# A minibinder against a Pol polyprotein from Plakobranchus ocellatus

The surface covered by the binder was mostly helical, with small hydrophobic side chains at its center and charged loops along its rim. It belonged to a Pol polyprotein from Plakobranchus ocellatus, and the sequence used may represent a single domain.

Target sequence: MAHADFRPPDYLSLQGNVAENWKSWYQQFQNFLTAKEADHKPDTVKIAMLLNCLGPESLERYNNFEFTGEEDRTSYATVIQKFERHYLGMKRTVFSRYQFWTCVKEEGRPF

Starting binder, 77 residues: SEILYRAAPFILVLKNLVPSMSYVKAASLAIEYFKSVEPDVEDPDEKQEYLDAIRAFEEAVTDEATEELTNKAMAAN

Here is the predicted structure of the unmutated complex.
Amino acid sequence: MAHADFRPPDYLSLQGNVAENWKSWYQQFQNFLTAKEADHKPDTVKIAMLLNCLGPESLERYNNFEFTGEEDRTSYATVIQKFERHYLGMKRTVFSRYQFWTCVKEEGRPF
Amino acid sequence: SEILYRAAPFILVLKNLVPSMSYVKAASLAIEYFKSVEPDVEDPDEKQEYLDAIRAFEEAVTDEATEELTNKAMAAN
Repeated sequence: MAHADFRPPDYLSLQGNVAENWKSWYQQFQNFLTAKEADHKPDTVKIAMLLNCLGPESLERYNNFEFTGEEDRTSYATVIQKFERHYLGMKRTVFSRYQFWTCVKEEGRPF
Repeated sequence: SEILYRAAPFILVLKNLVPSMSYVKAASLAIEYFKSVEPDVEDPDEKQEYLDAIRAFEEAVTDEATEELTNKAMAAN
């Protein structure tokens, strides 16, 4: 196997333009899955990888998603759609102002 | 940082999605993942500590031990 430095992406940044951050982050995550030949892993494993790479703020968001009707919470594609709907709908700067002023509980650990 | 604190969320996501999965199986999937990622540090001693922690966790895995350690890790404040 070639010694390529295919690293998982850093945690998704919720600062600034979150919609653009999501698009860039997700492209990097897809590249990571491809580089690790992980595209064919079970959806549940891919969801666990996704949540671990996204970071704790996004894990908390995931825990608050509602899966309704015929939505399959074990489907990787469905989980991705939930995140896309959520983050692509966020407005630049409003997120930073309001979440900062409400004493953001789960900012990433310093360092 | 202990590998258990990083692995516990991974294990619990798997157990939540597939309740019939054993803790041993969930832990082995987490170990496979953490072996595949490299920490973003240049210090070879820190890299070796990471690899040693993964091996120690791997050697300790049983259903009872993994469940207990995972619950302790999630209960820590």

All structures here were computed, not measured, so every effect on binding is a prediction.

The binder's first helix lay along the target's stretch from Thr44 to Asn52, while its second reached toward the target's Pro8, Phe32 and Lys41. Each step edited the working design, the best sequence so far, and was compared with it.

## Step 1: E32L

Introducing E32L into the binder greatly decreased its predicted affinity. Glu32, in helix 2, had formed a salt bridge with the target's Lys41. Leucine cannot pair with a charge, which may explain why the variant had no reliable bound arrangement.

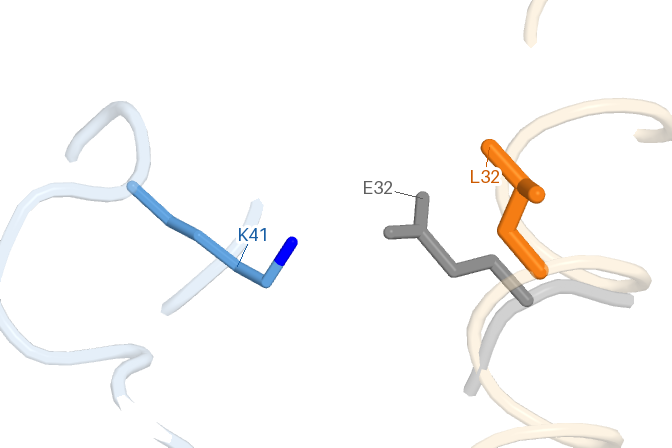
E32L overlaid on the earlier pose beside target Lys41, with the old side chain gray, the new one orange and target residues blue. These views use one predicted model apiece and draw its polar contacts as dashes; a bond that most other predictions lack is treated as absent in the text.

## Step 2: F10L, Y33H and E38F

In terms of predicted binding, F10L, Y33H and E38F were a large step backward. The binder's Phe10 and Tyr33 had both rested against the target's Met49 and Asn52, while Glu38 had no lasting contact. Smaller side chains may have left this patch underfilled, but the complex could not be modeled confidently and no edit was isolated.

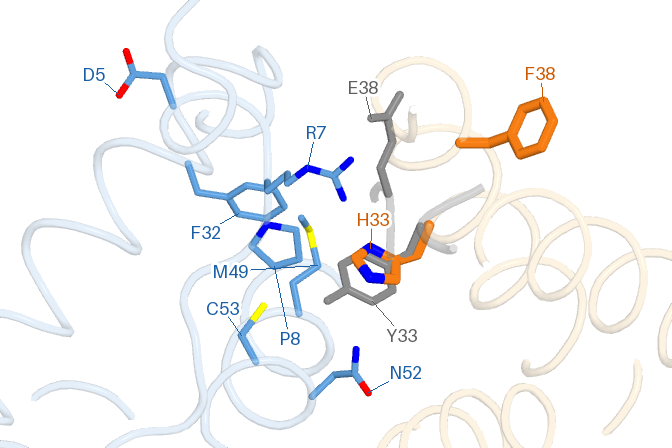
Y33H and E38F with target residues including Arg7, Phe32, Met49 and Asn52.

## Step 3: L14M, N16V and F34V

The computed change in binding for L14M, N16V and F34V was a large decrease. Met14 kept leucine's contacts with the target's Thr44, Val45 and Ala48, but Val16 lost asparagine's hydrogen bond to target Arg73, and Val34 no longer grazed Asn52. The binder's Phe10, Leu29 and Tyr33 each lost a contact too, suggesting a wider disturbance.

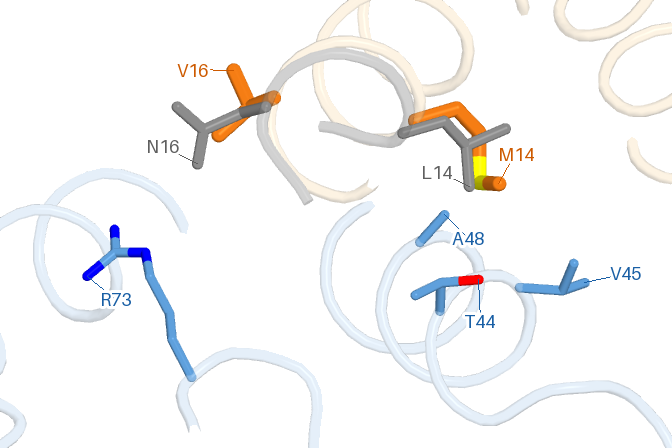
L14M and N16V with target Thr44, Val45, Ala48 and Arg73.

## Step 4: L12Q, E64D and E68A

When L12Q, E64D and E68A were applied, predicted binding went up sharply, and this variant became the working design. None of these positions, one in helix 1 and two in helix 4, steadily touched the target before or after. Elsewhere, the binder's Asp40 settled against target Phe6, while Asn16 and Tyr33 lost their hydrogen bonds to target Arg73 and Asn52. These contacts did not explain the gain.

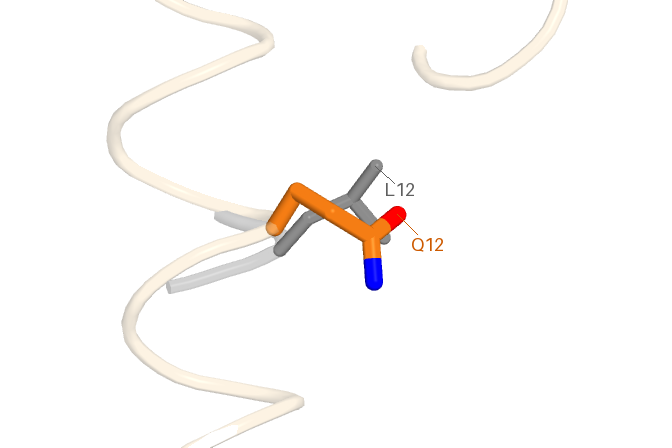
L12Q, with no target residue near enough to show.

## Step 5: Y23W

The sequence containing Y23W was predicted to bind more loosely. Neither ring made lasting contact from this helix 2 position, so the effect was probably indirect. The binder's Asp40 left target Phe6 and Lys36 and replaced Glu42 as the salt-bridge partner of target Arg7.

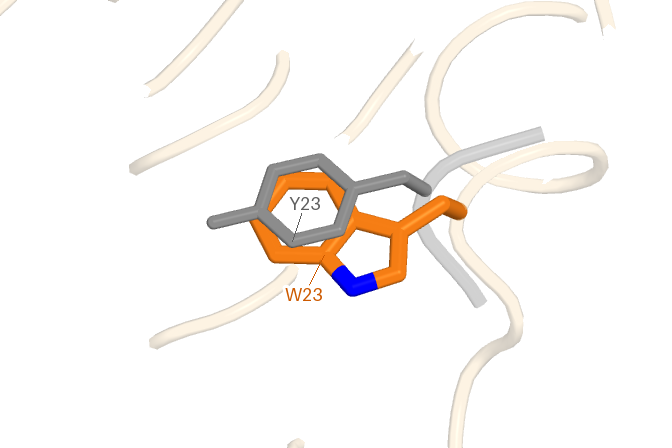
Y23W, with no target residue within drawing range.

## Step 6: L29V, F34H and E42I

With L29V, F34H and E42I in place, the working design remained by far the better predicted binder. The binder's Leu29 and Phe34 had only brushed the target, but its loop residue Glu42 had paired with target Arg7. Isolating that arginine from its acidic partner was one plausible cost, though the variant's placement was too uncertain to tell.

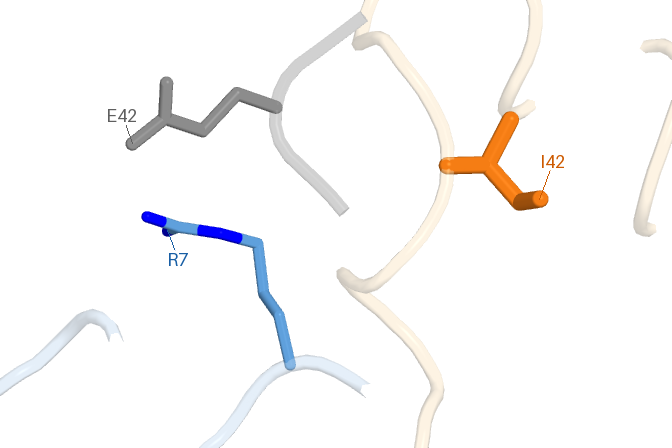
E42I superimposed on the earlier pose beside target Arg7.

## Step 7: P9Q

Introducing P9Q increased predicted affinity, and the edit was carried forward. Pro9, in helix 1, had scarcely reached the target's Leu59. Glutamine packed against that leucine and hydrogen-bonded to the target's Asn52 and Leu51 backbone. The binder's Arg6 also gained a hydrogen bond to Asn52, and Glu42 packed against target Arg7. Proline lacks the backbone NH that helps hold a helix together, so its removal may have mattered alongside the new contacts.

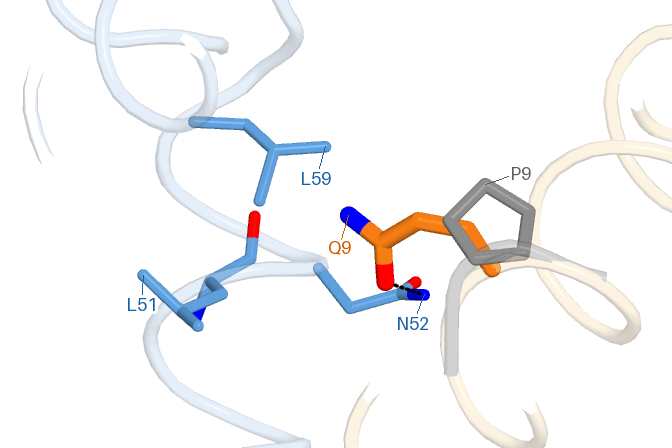
P9Q with target Leu51, Asn52 and Leu59.

## Step 8: E2K, F10R and L17F

For predicted binding, E2K, F10R and L17F were a major setback, with no dependable complex. All lay in helix 1, where Glu2 had hydrogen-bonded to target Tyr11, Phe10 had covered Ala48, Met49 and Asn52, and Leu17 had met Thr44 and Ile47. Reversing a charge, placing another on a largely nonpolar patch or adding bulk could each have contributed.

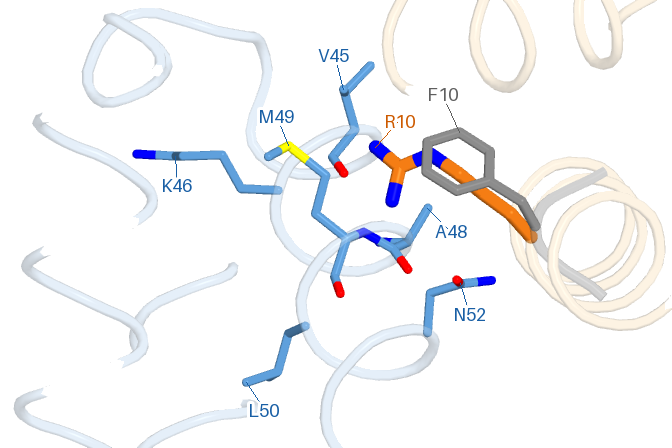
F10R overlaid on the earlier pose near target Ala48, Met49 and Asn52.

## Step 9: F10Q

The computed effect of F10Q was a steep fall in binding. Gln10 still touched the target's Asn52 and found a hydrogen bond to its Leu51 backbone, but gave up Ala48 and Met49. The binder's Glu2 and Glu42 also lost their partners. One polar bond apparently could not replace a broad hydrophobic ring.

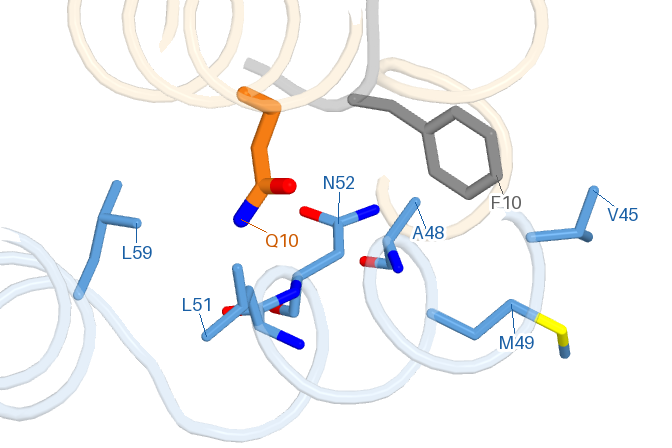
F10Q with target Ala48, Met49, Leu51 and Asn52.

## Step 10: R6Y, V37W and D40Y

Once R6Y, V37W and D40Y were applied, predicted binding went down. Tyr6 reached target Tyr11 but kept only one of arginine's hydrogen bonds to Asn52. Trp37 added target Arg7 to valine's contacts with Pro8 and Phe32, while Tyr40 gained target His3 and forfeited the salt bridge to Lys36. The binder's Glu2 and Glu42 lost their contacts as well. Extra aromatic packing seemed a poor exchange for these polar interactions.

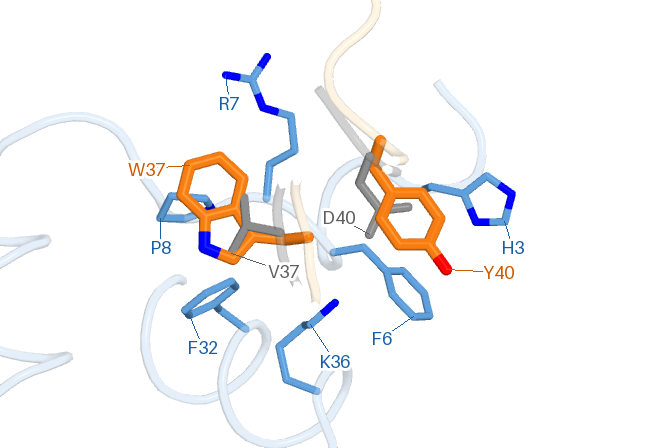
V37W and D40Y with target His3, Phe6, Arg7, Pro8, Phe32 and Lys36.

## Step 11: E2G, E32D and F34K

The sequence containing E2G, E32D and F34K bound much more loosely in the prediction. Gly2 lost the hydrogen bond to target Tyr11, and Lys34, like phenylalanine, only grazed Asn52. Asp32 kept its charge but lost target Lys41, perhaps because it was one carbon shorter. The binder's Asp40 also came away from Phe6 and Lys36, so the cause could not be narrowed to one edit.

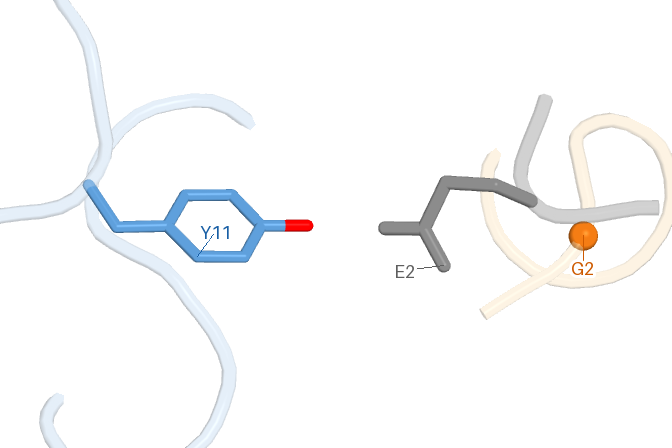
E2G beside target Tyr11.

## Step 12: E2Q

With E2Q, the variant roughly matched the working design in predicted binding and was not adopted. Glutamine preserved the hydrogen bond to target Tyr11, suggesting that this contact did not need a negative charge.

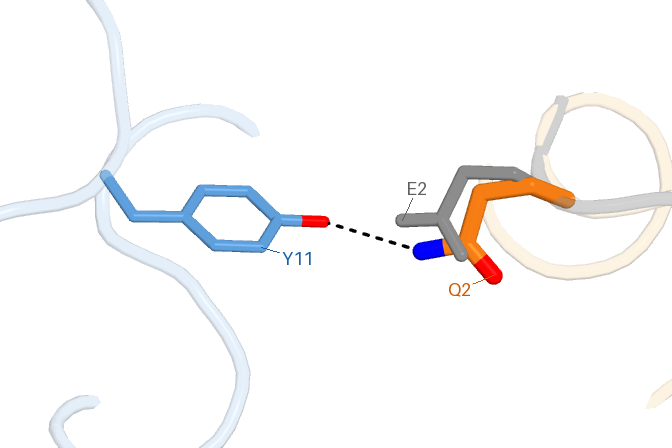
E2Q beside target Tyr11.

## Step 13: F10N

Introducing F10N greatly decreased predicted affinity and left no trustworthy bound structure. Asparagine is short and polar, and presumably could not cover the target's Ala48 and Met49 as phenylalanine had, echoing the result with glutamine.

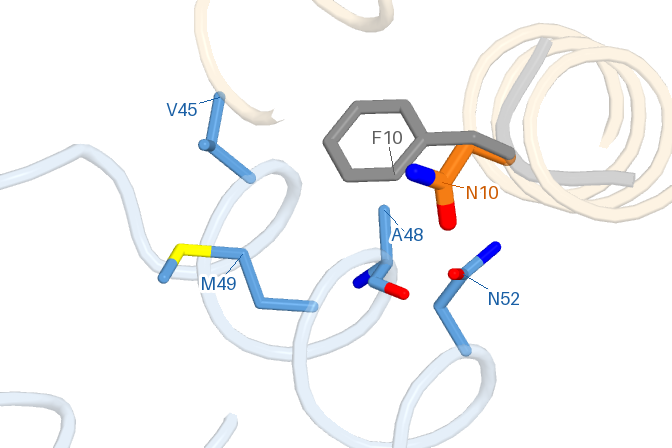
F10N laid over the earlier pose with target Val45, Ala48, Met49 and Asn52.

## Step 14: Q9N

In terms of predicted binding, Q9N was neither a clear gain nor a loss, and Gln9 stayed. The shorter amide lost both hydrogen bonds and only skimmed the target's Asn52 and Leu59. Those bonds therefore seemed dispensable, and the earlier gain may have owed more to removing proline.

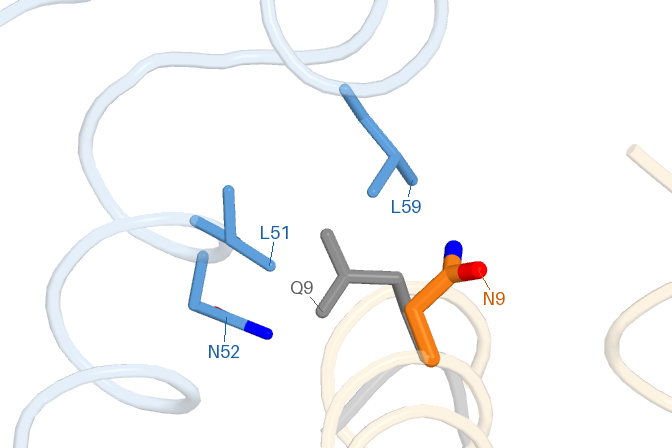
Q9N with target Leu51, Asn52 and Leu59.

## Step 15: R6Y, V13S and L14F

The predicted change for R6Y, V13S and L14F was a large loss of binding, and the complex was uncertain. In helix 1, Arg6 had bonded to target Asn52, Val13 had packed against Ala48 and Leu51, and Leu14 against Thr44 and Ala48. Serine offers little hydrophobic surface and phenylalanine may have crowded the helix, but neither was tested alone.

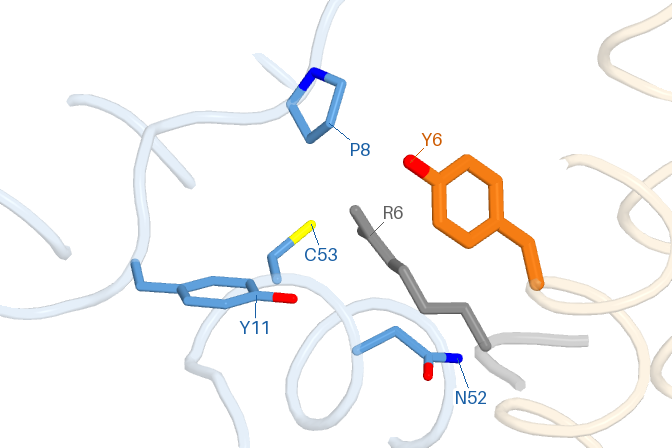
R6Y with target Pro8, Tyr11, Asn52 and Cys53.

## Step 16: L4F, Q9V and Y50D

When L4F, Q9V and Y50D were applied, predicted binding fell. Position 4 stayed clear of the target, and Asp50 lost tyrosine's faint contact with target Pro8. Val9 retained Leu59 but no hydrogen bonds, a loss that asparagine had tolerated. The separation of the binder's Asp40 from target Phe6 and Lys36 may have mattered more.

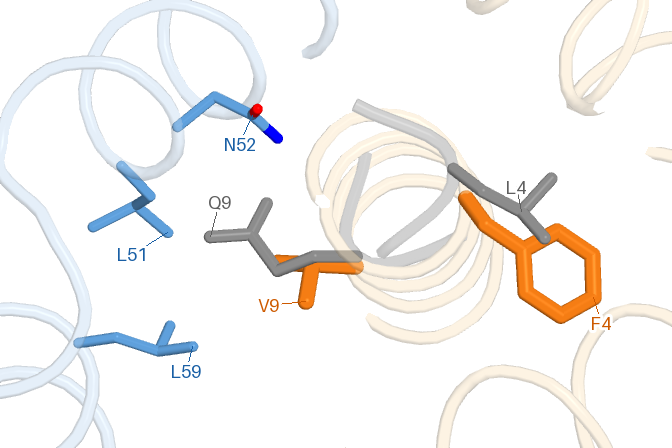
Q9V and L4F with target Leu51, Asn52 and Leu59.

## The resulting design

The best design came from step 7 and carried P9Q, L12Q, E64D and E68A. It was predicted to bind far better than the start, with a confidently modeled interface.

Final sequence: SEILYRAAQFIQVLKNLVPSMSYVKAASLAIEYFKSVEPDVEDPDEKQEYLDAIRAFEEAVTDDATEALTNKAMAAN

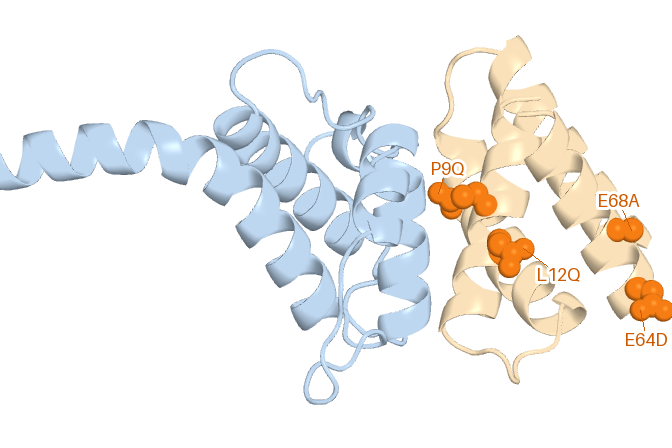
The final complex, with the target pale blue, the binder pale orange and side chains changed from the start as orange spheres.

## What this target wants from a binder

The predictions favored a hydrophobic center, with the binder's Phe10 over target Ala48 and Met49. Both polar replacements tested alone there were very costly. Val13, Leu14, Leu17 and Val18 extended this surface toward target Thr44, while Tyr33 and Val37 covered target Phe32, though their individual contributions were not isolated.

At the rim, the models favored acids facing the target's basic residues: Glu32 with Lys41, Asp40 with Lys36 and Glu42 with Arg7. Glu32 had the most direct support. In helix 1, Arg6 hydrogen-bonded to target Asn52, position 2 accepted glutamate or glutamine, and position 9 accepted either amide.

The predictions argued against proline at position 9, polar side chains at position 10, and exchanging the rim's charge pairs for hydrophobic bulk. Positions away from the interface also deserved attention, since edits there shifted predicted binding in both directions.